# Designing a minibinder for a Methanofollis Fic-like domain

The surface this binder covers consists mainly of a helical face, where exposed hydrophobic side chains lie among charged ones, and a neighbouring proline-rich loop. It belongs to the Fic-like C-terminal domain-containing protein of Methanofollis (Fic stands for filamentation induced by cAMP), of which the sequence here may be one domain.

Target: MYLAEPLTIDAARGATEQVTEQVTEQVRRFLLCLTSGPLGRQEAMHCPGLSHRPTFLYDYLQPAIRAGFAGMTRPDAPTSPTQKYRLTAKGRAVIAAEGEK

Starting 80-residue binder: MKKPERKDYESADDFFFANIEYIKWLGENEIRNLSKEEIRELYMNIKEFTPDDEELPPPKSVDELVEYAEMFEEFYLANQ

Modelled complex:
């Protein structure tokens, strides 16, 4: 029934700037990994070819979440071993607009 | 002390440690009036450095955030 709080925190952050409708090559590569469904923490890092956790977190995951393109399936438990990352509607729209490059 | 921004650090490792240092600075200077959103944002900058298979509740205060930052730094250094 509810999309879990899609508007509260992410809307505040994501609404600040949709300036270019562009994503970095790095973020786009990560978002493409999510198109088949939510990915767990390890799969989300390894699919775009990463193994260095700080690089994944700061240059891939966080930019995607801050822009509102991706979200956590369990935002109430950020460190949960069962956490997964999923593509948002905004994320699907932005890759559809940019993915034909 | 200024909140670290990713763009000001070339290395992702340096940015991680900058976040740890900033959080410790908050505790040392008794800066405790951060909103829940501000605390969560700083926590999200270090959350991927928890030990595997641990589920920690989100920190509710700067004091808890400092404790998490110290734990996560120790874990990261031990696994370098």
């Amino acid at each position: 029934m509810y999309l879990a709080e899609p508007l509260t925190i992410d809307a505040a952050r994501g609404a600040t700037e949709q300036v270019t409708e562009q994503v970095t090559e790095q973020v786009r590569r990560f978002l493409l990994c999510l198109t088949s469904g939510p990915l767990g923490r390890q799969e989300a890092m390894h699919c775009p070819g990463l193994s260095h956790r700080p690089t994944f977190l700061y240059d891939y995951l966080q930019p995607a979440i801050r822009a509102g393109f991706a979200g956590m399936t369990r935002p109430d438990a950020p460190t949960s071993p069962t956490q997964k990352y999923r593509l948002t509607a905004k994320g699907r729209a932005v890759i559809a607009a940019e993915g034909e490059k | 002390m200024k909140k670290p921004e990713r763009k000001d650090y070339e290395s992702a490792d340096d940015f991680f440690f900058a976040n740890i240092e900033y959080i410790k600075w908050l505790g040392e200077n008794e800066i405790r009036n951060l909103s829940k959103e501000e605390i969560r944002e700083l926590y999200m900058n270090i959350k991927e450095f928890t030990p595997d298979d641990e589920e920690l509740p989100p920190p509710k205060s700067v004091d808890e955030l400092v404790e998490y930052a110290e734990m996560f730094e120790e874990f990261y250094l031990a696994n370098q």

Every structure and every change in binding is predicted by computation, and none is confirmed by measurement. All mutations are in the binder, and each design is made from the best design so far and compared with it.

## The binder's first and second helices

Is the binder predicted to bind worse after Lys47→Ala, in helix 2?

Result: No, it is predicted to bind far better, and becomes the best design so far. Lysine lies against target Pro78 and hydrogen-bonds to target Tyr85, whereas alanine only grazes target Arg41 and Thr79. Binder Glu48 also loses its backbone hydrogen bond to target Arg53. Lost contacts cannot explain a gain, but a long, charged side chain may be costly to fit here.

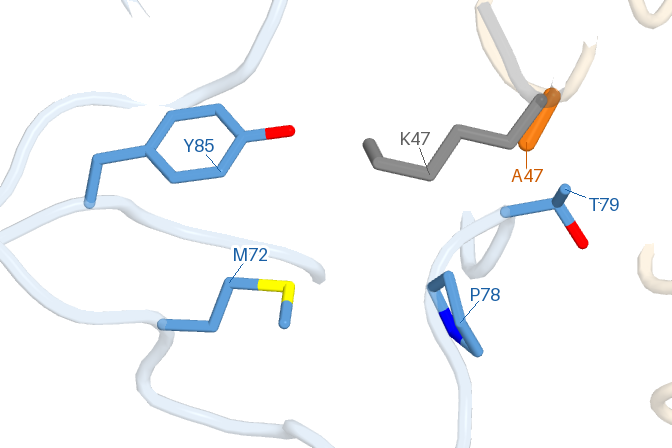
Lys47→Ala near target Met72, Pro78, Thr79 and Tyr85, with the old side chain gray, the new one orange and target residues blue. These views use one predicted model apiece and draw its polar contacts as dashes; the text follows the consensus of the predictions, so the two can differ.

Rank Ala47→Pro against the best design so far: which is expected to bind more strongly?

Result: The alanine design is predicted to be stronger. Proline meets target Pro54, Leu57 and Tyr58, a different set of neighbours, while binder Glu48 loses its contacts with target Leu57 and Tyr85. Proline lacks the backbone NH that a helix uses for hydrogen bonding, so it may distort this segment.

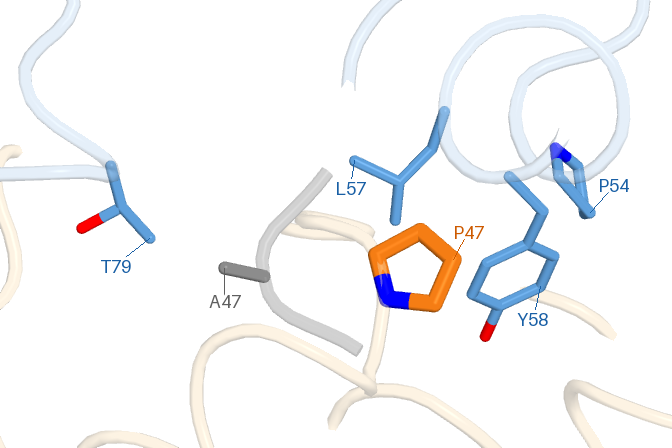
Ala47→Pro with target Pro54, Leu57, Tyr58 and Thr79.

Which word fits the predicted binding of Phe15→His, in helix 1: stronger or weaker?

Result: Weaker, by a large predicted margin. Both rings rest against target Tyr58, though binder Tyr76 loses a hydrogen bond to target His52. The smaller, more polar histidine is probably a poorer partner for the tyrosine ring.

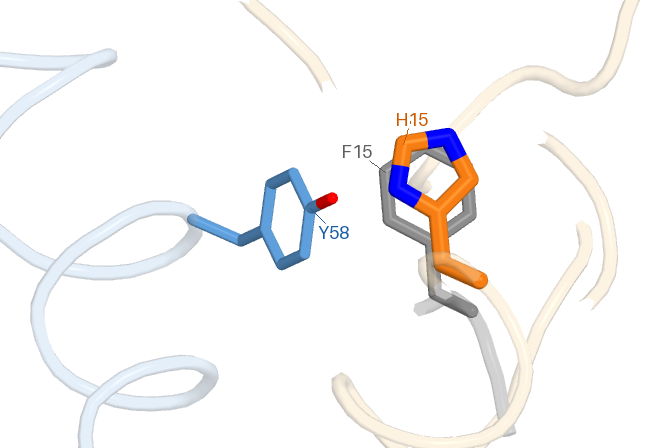
Phe15→His beside target Tyr58.

## Around the target's proline-rich loop

Do Thr50→Ala, Glu54→Ile and Leu56→Tyr, all in the loop after helix 2, make predicted binding worse?

Result: No, predicted binding improves, and all three are carried forward. Alanine keeps threonine's contact with target Thr79, and isoleucine, like glutamate, only brushes target Thr79 and Pro81. Tyrosine retains leucine's backbone hydrogen bond to Thr79 and also lies against that residue, while binder Pro58 gains contact with target Pro78. A closer fit to the loop is plausible, but no single mutation can take the credit.

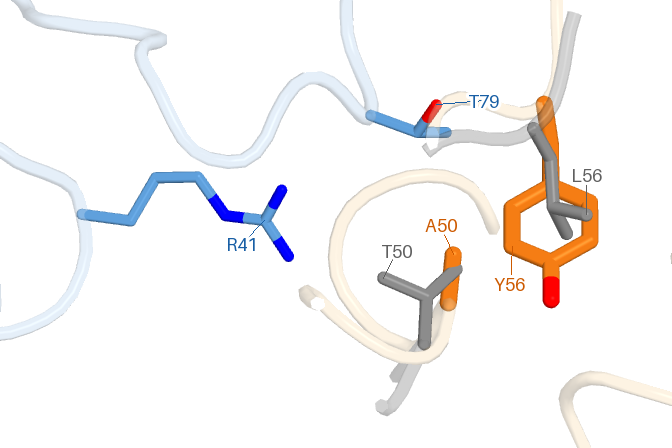
Thr50→Ala and Leu56→Tyr with target Arg41 and Thr79.

Which ranks higher in predicted binding, the best design so far or one with Asp13→Glu in helix 1, Tyr43→Phe in helix 2 and Tyr56→Lys in the loop?

Result: The best design so far is predicted to be much stronger. Beforehand, Asp13 hydrogen-bonds to target His52, Tyr43 covers target Pro78 and Thr79, and Tyr56 holds Thr79. The variant cannot be placed reliably on the target, so its contacts and the mutation responsible are unknown.

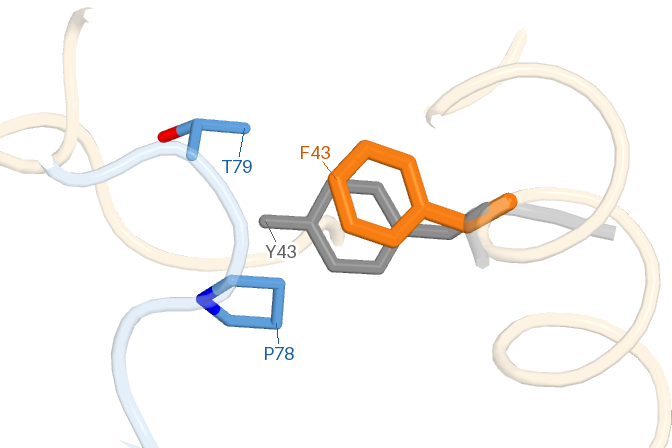
Tyr43→Phe near target Pro78 and Thr79, with the variant laid onto the earlier design's pose.

## The end of helix 2

Is Glu48→Gly expected to make binding stronger or weaker?

Result: Stronger, in the prediction, and this becomes the best design so far. Glutamate forms salt bridges with target Arg41 and Arg53, hydrogen-bonds to target Tyr85 and touches target Leu57. Glycine hardly reaches Arg53 and Leu57. The contacts do not explain the gain; perhaps burying the carboxylate costs more than its bonds repay.

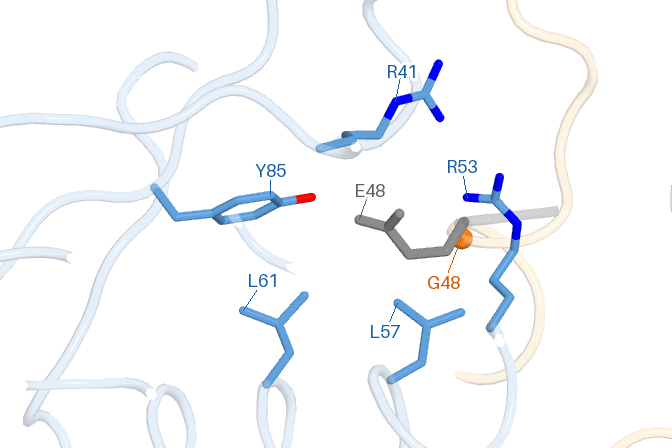
Glu48→Gly with target Arg41, Arg53, Leu57, Leu61 and Tyr85.

Does the model bind worse after Phe49→Trp?

Result: Yes, it is predicted to bind far worse. Phenylalanine nestles among target Arg53, Pro54, Leu57 and Tyr58. With tryptophan, no dependable binding arrangement emerges, which suggests that the larger ring does not suit this patch.

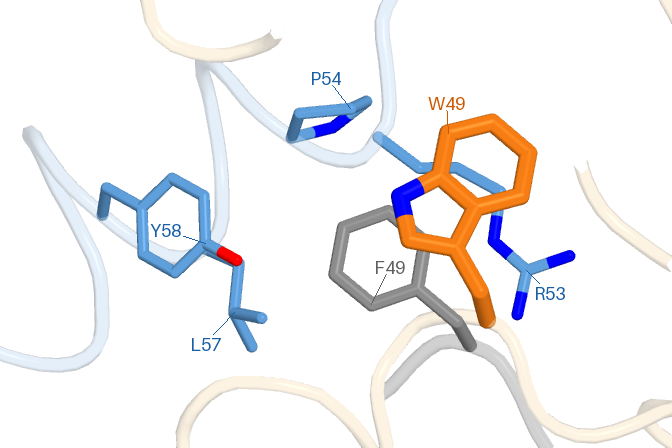
Phe49→Trp with target Arg53, Pro54, Leu57 and Tyr58.

Rank the combination of Arg40→Glu, Gly48→Tyr and Phe49→Tyr against the best design so far: which should bind more strongly?

Result: The best design so far has a large predicted lead. Arg40 hydrogen-bonds to the backbone of target Pro75, whereas glutamate, which cannot donate that bond, makes no lasting contact. Tyr48 reaches target Leu57, Leu61 and Tyr85, and its backbone bonds to target Arg53. Tyr49 keeps target Pro54 and Leu57 but loses Arg53 and Tyr58. Any of the three mutations could contribute.

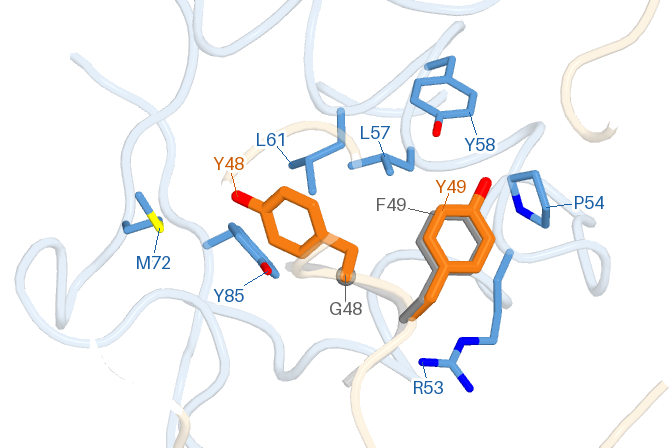
Gly48→Tyr and Phe49→Tyr with target Arg53, Pro54, Leu57, Tyr58, Leu61 and Tyr85.

Stronger or weaker: what is predicted for Gly48→Met together with the loop mutations Arg6→Lys and Tyr56→Gln?

Result: Much weaker binding is predicted. Methionine adds contacts with target Arg41, Phe56 and Leu57, but binder Phe49 loses target Tyr58. Lysine keeps arginine's salt bridge to target Asp59, and glutamine keeps only the backbone bond to target Thr79. This design alone cannot separate their effects.

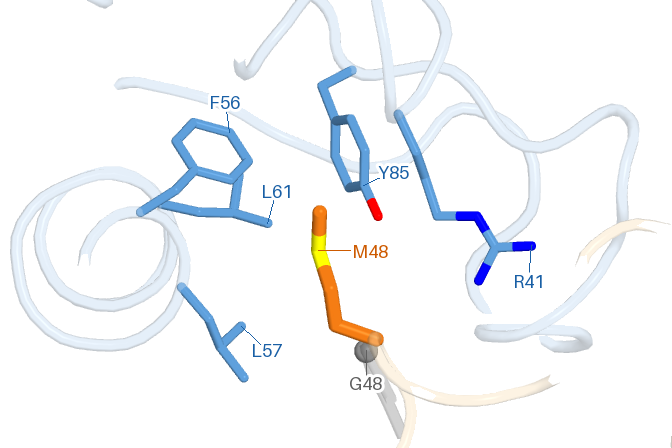
Gly48→Met with target Arg41, Phe56, Leu57, Leu61 and Tyr85.

## Between target Tyr58 and Thr79

Is Arg6→Lys alone, in the binder's N-terminal loop, predicted to bind worse?

Result: Yes, far worse by the prediction. Lysine preserves the salt bridge to target Asp59 and adds contact with target Tyr58, while binder Asp13 fits less closely against target His52. These changes hardly account for so large a drop. Arginine's broad guanidinium group may pair better with the aspartate.

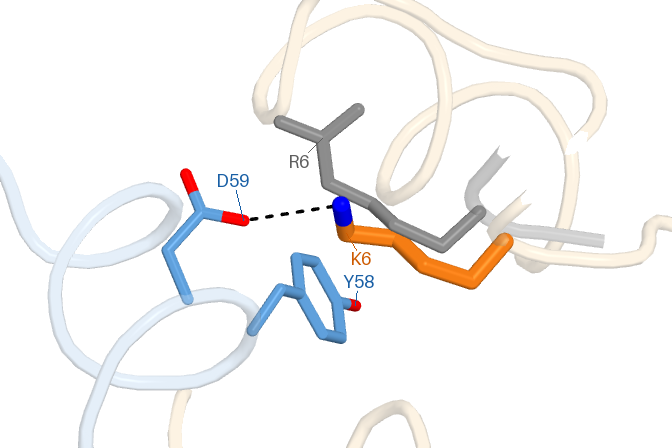
Arg6→Lys with target Tyr58 and Asp59.

Which is expected to bind more strongly, the loop variant Glu55→Asp or the best design so far?

Result: Neither; they are predicted to be about equal, so glutamate stays. Glutamate rests against target Ala77 and Ser80. The shorter aspartate gives up Ala77 but hydrogen-bonds to target Thr79 and the backbone of Ser80, an apparently even trade.

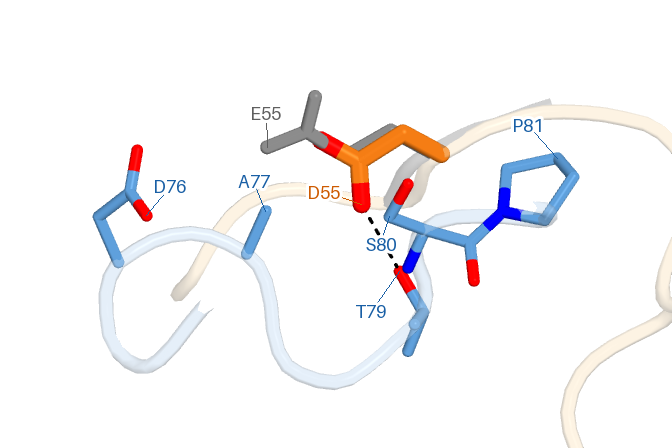
Glu55→Asp with target Asp76, Ala77, Thr79, Ser80 and Pro81.

Pick the word for the predicted binding of Met44→Ser and Ala47→Ile in helix 2, combined with Glu55→Arg: stronger or weaker?

Result: Weaker, and the predicted gap is large. Serine trades methionine's contact with target Pro78 for hydrogen bonds to target Gln62 and Arg66. Isoleucine presses on target Thr79, which binder Tyr43 no longer covers, and Arg55 finds no stable partner. The new polar bonds may not repay the lost cover on the loop, though the mutations cannot be judged separately.

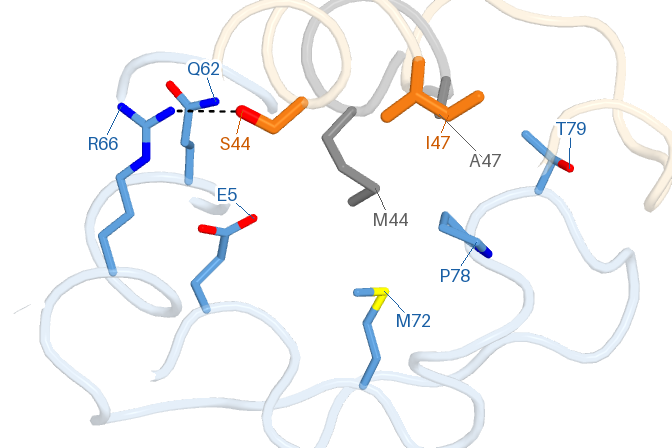
Met44→Ser and Ala47→Ile with target Gln62, Arg66, Met72, Pro78 and Thr79.

Does Phe15→Ile give a worse binder in the prediction?

Result: Yes, it is predicted to bind worse. Isoleucine still touches target Tyr58, and binder Asn19 gains a hydrogen bond to it, while binder Asp13 loosens against target His52. Taken with the histidine design, this suggests that the site prefers a side chain that is both aromatic and nonpolar.

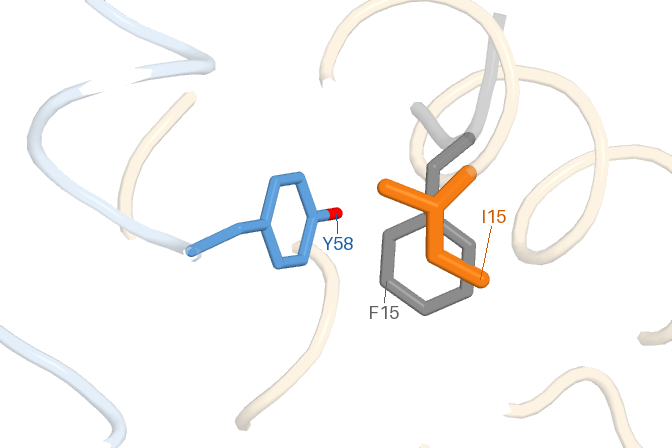
Phe15→Ile beside target Tyr58.

Rank Phe49→Tyr, Glu55→Asp and Tyr56→Phe, made together, against the best design so far: which is computed to bind more strongly?

Result: The best design so far, by a wide predicted margin. The variant's position is too uncertain to show what becomes of the contacts with the target's helical face and loop. Glu55→Asp is neutral alone, so suspicion falls on the hydroxyl added at 49, the one removed at 56, or the combination.

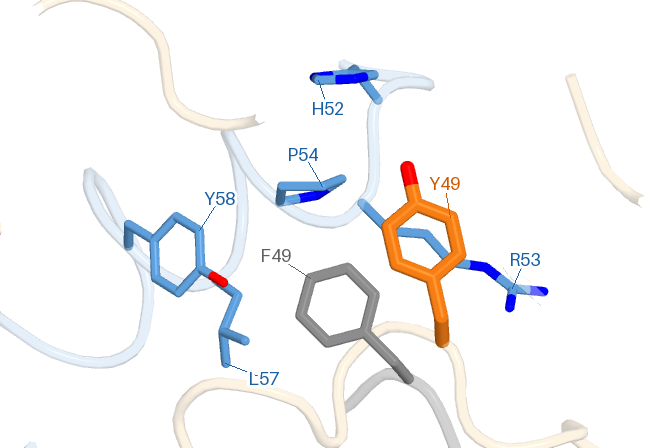
Phe49→Tyr with target His52, Arg53, Pro54, Leu57 and Tyr58.

Is the modelled binding of Arg6→Tyr stronger or weaker?

Result: It is predicted to be weaker. Tyrosine lies against target Tyr58 and replaces the salt bridge to target Asp59 with a hydrogen bond, while binder Asn45 loses its bond to target Gln62. Since lysine also fares poorly, neither charge nor hydrogen bonding alone seems to replace arginine.

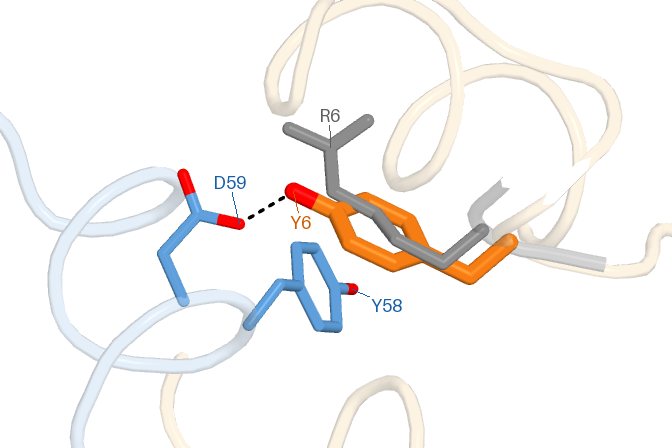
Arg6→Tyr with target Tyr58 and Asp59.

Is the binder expected to be worse with Tyr56→Gln alone?

Result: Yes, predicted binding is far worse. The backbone hydrogen bond to target Thr79 survives, but the side-chain contact with it disappears, and binder Asp13 again loosens against target His52. A flat ring probably covers the threonine better than a flexible polar chain does.

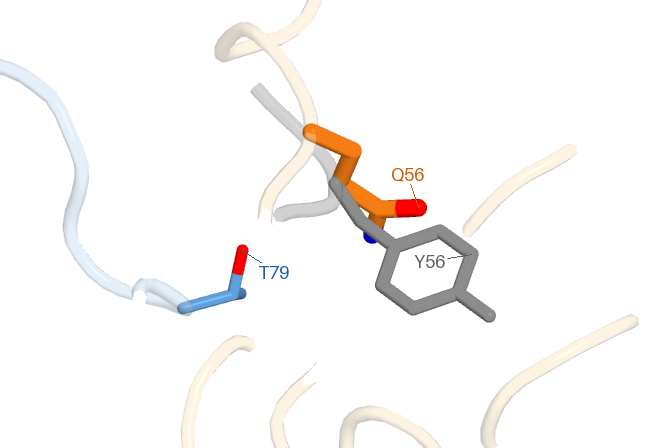
Tyr56→Gln beside target Thr79.

Between Ala47→Val and the best design so far, which is predicted to bind more strongly?

Result: The alanine design is predicted to be much stronger. Valine presses against target Pro78 and Thr79, which alanine only skims, but binder Tyr43 and Ala50 both lose contact with Thr79. The branched side chain, also less suited to a helix, may hold its neighbours away from the loop.

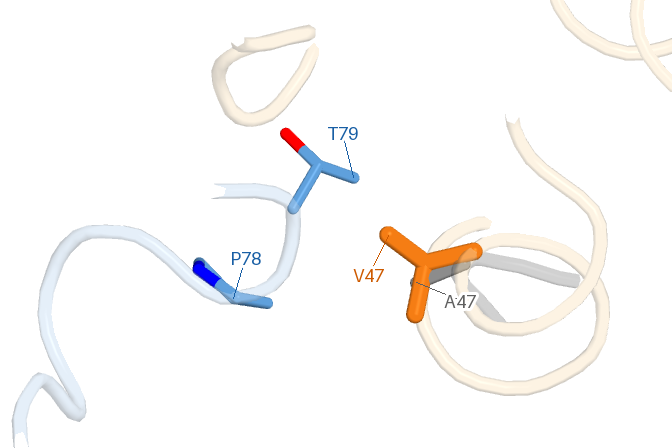
Ala47→Val with target Pro78 and Thr79.

## The complete interface

The best design overall carries Lys47→Ala, Glu48→Gly, Thr50→Ala, Glu54→Ile and Leu56→Tyr. It is predicted to bind far better than the starting design, with a confidently modelled interface.

Final binder: MKKPERKDYESADDFFFANIEYIKWLGENEIRNLSKEEIRELYMNIAGFAPDDIEYPPPKSVDELVEYAEMFEEFYLANQ

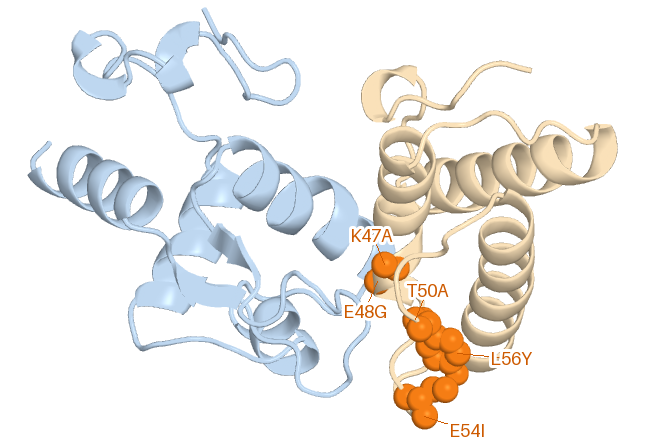
The final complex, with the target pale blue, the binder pale orange and side chains that differ from the start as orange spheres.

On the target's helical face, the predictions favor phenylalanine at binder position 15, against Tyr58, and at 49, among Arg53, Pro54, Leu57 and Tyr58. They favor arginine at binder position 6, opposite target Asp59. Binder Asp13 and Asn45 supply hydrogen bonds to target His52 and Gln62, although neither is varied alone.

Along the target's loop, the predictions favor a tyrosine ring at binder position 56 against Thr79, and accept either acidic residue at 55. Binder Tyr43, Met44, Ala50 and Pro58 cover target Pro78 and Thr79, and binder Arg40 bonds to the backbone of target Pro75, but their individual worth is untested.

Between these patches, the predictions favor very small residues: alanine at binder position 47 and glycine at 48. They argue against long, branched or helix-breaking residues at 47, a larger ring at 49, and even the mild-looking swap of Arg6 for lysine. Above all, they warn against adding a contact that pushes neighbouring residues off the target.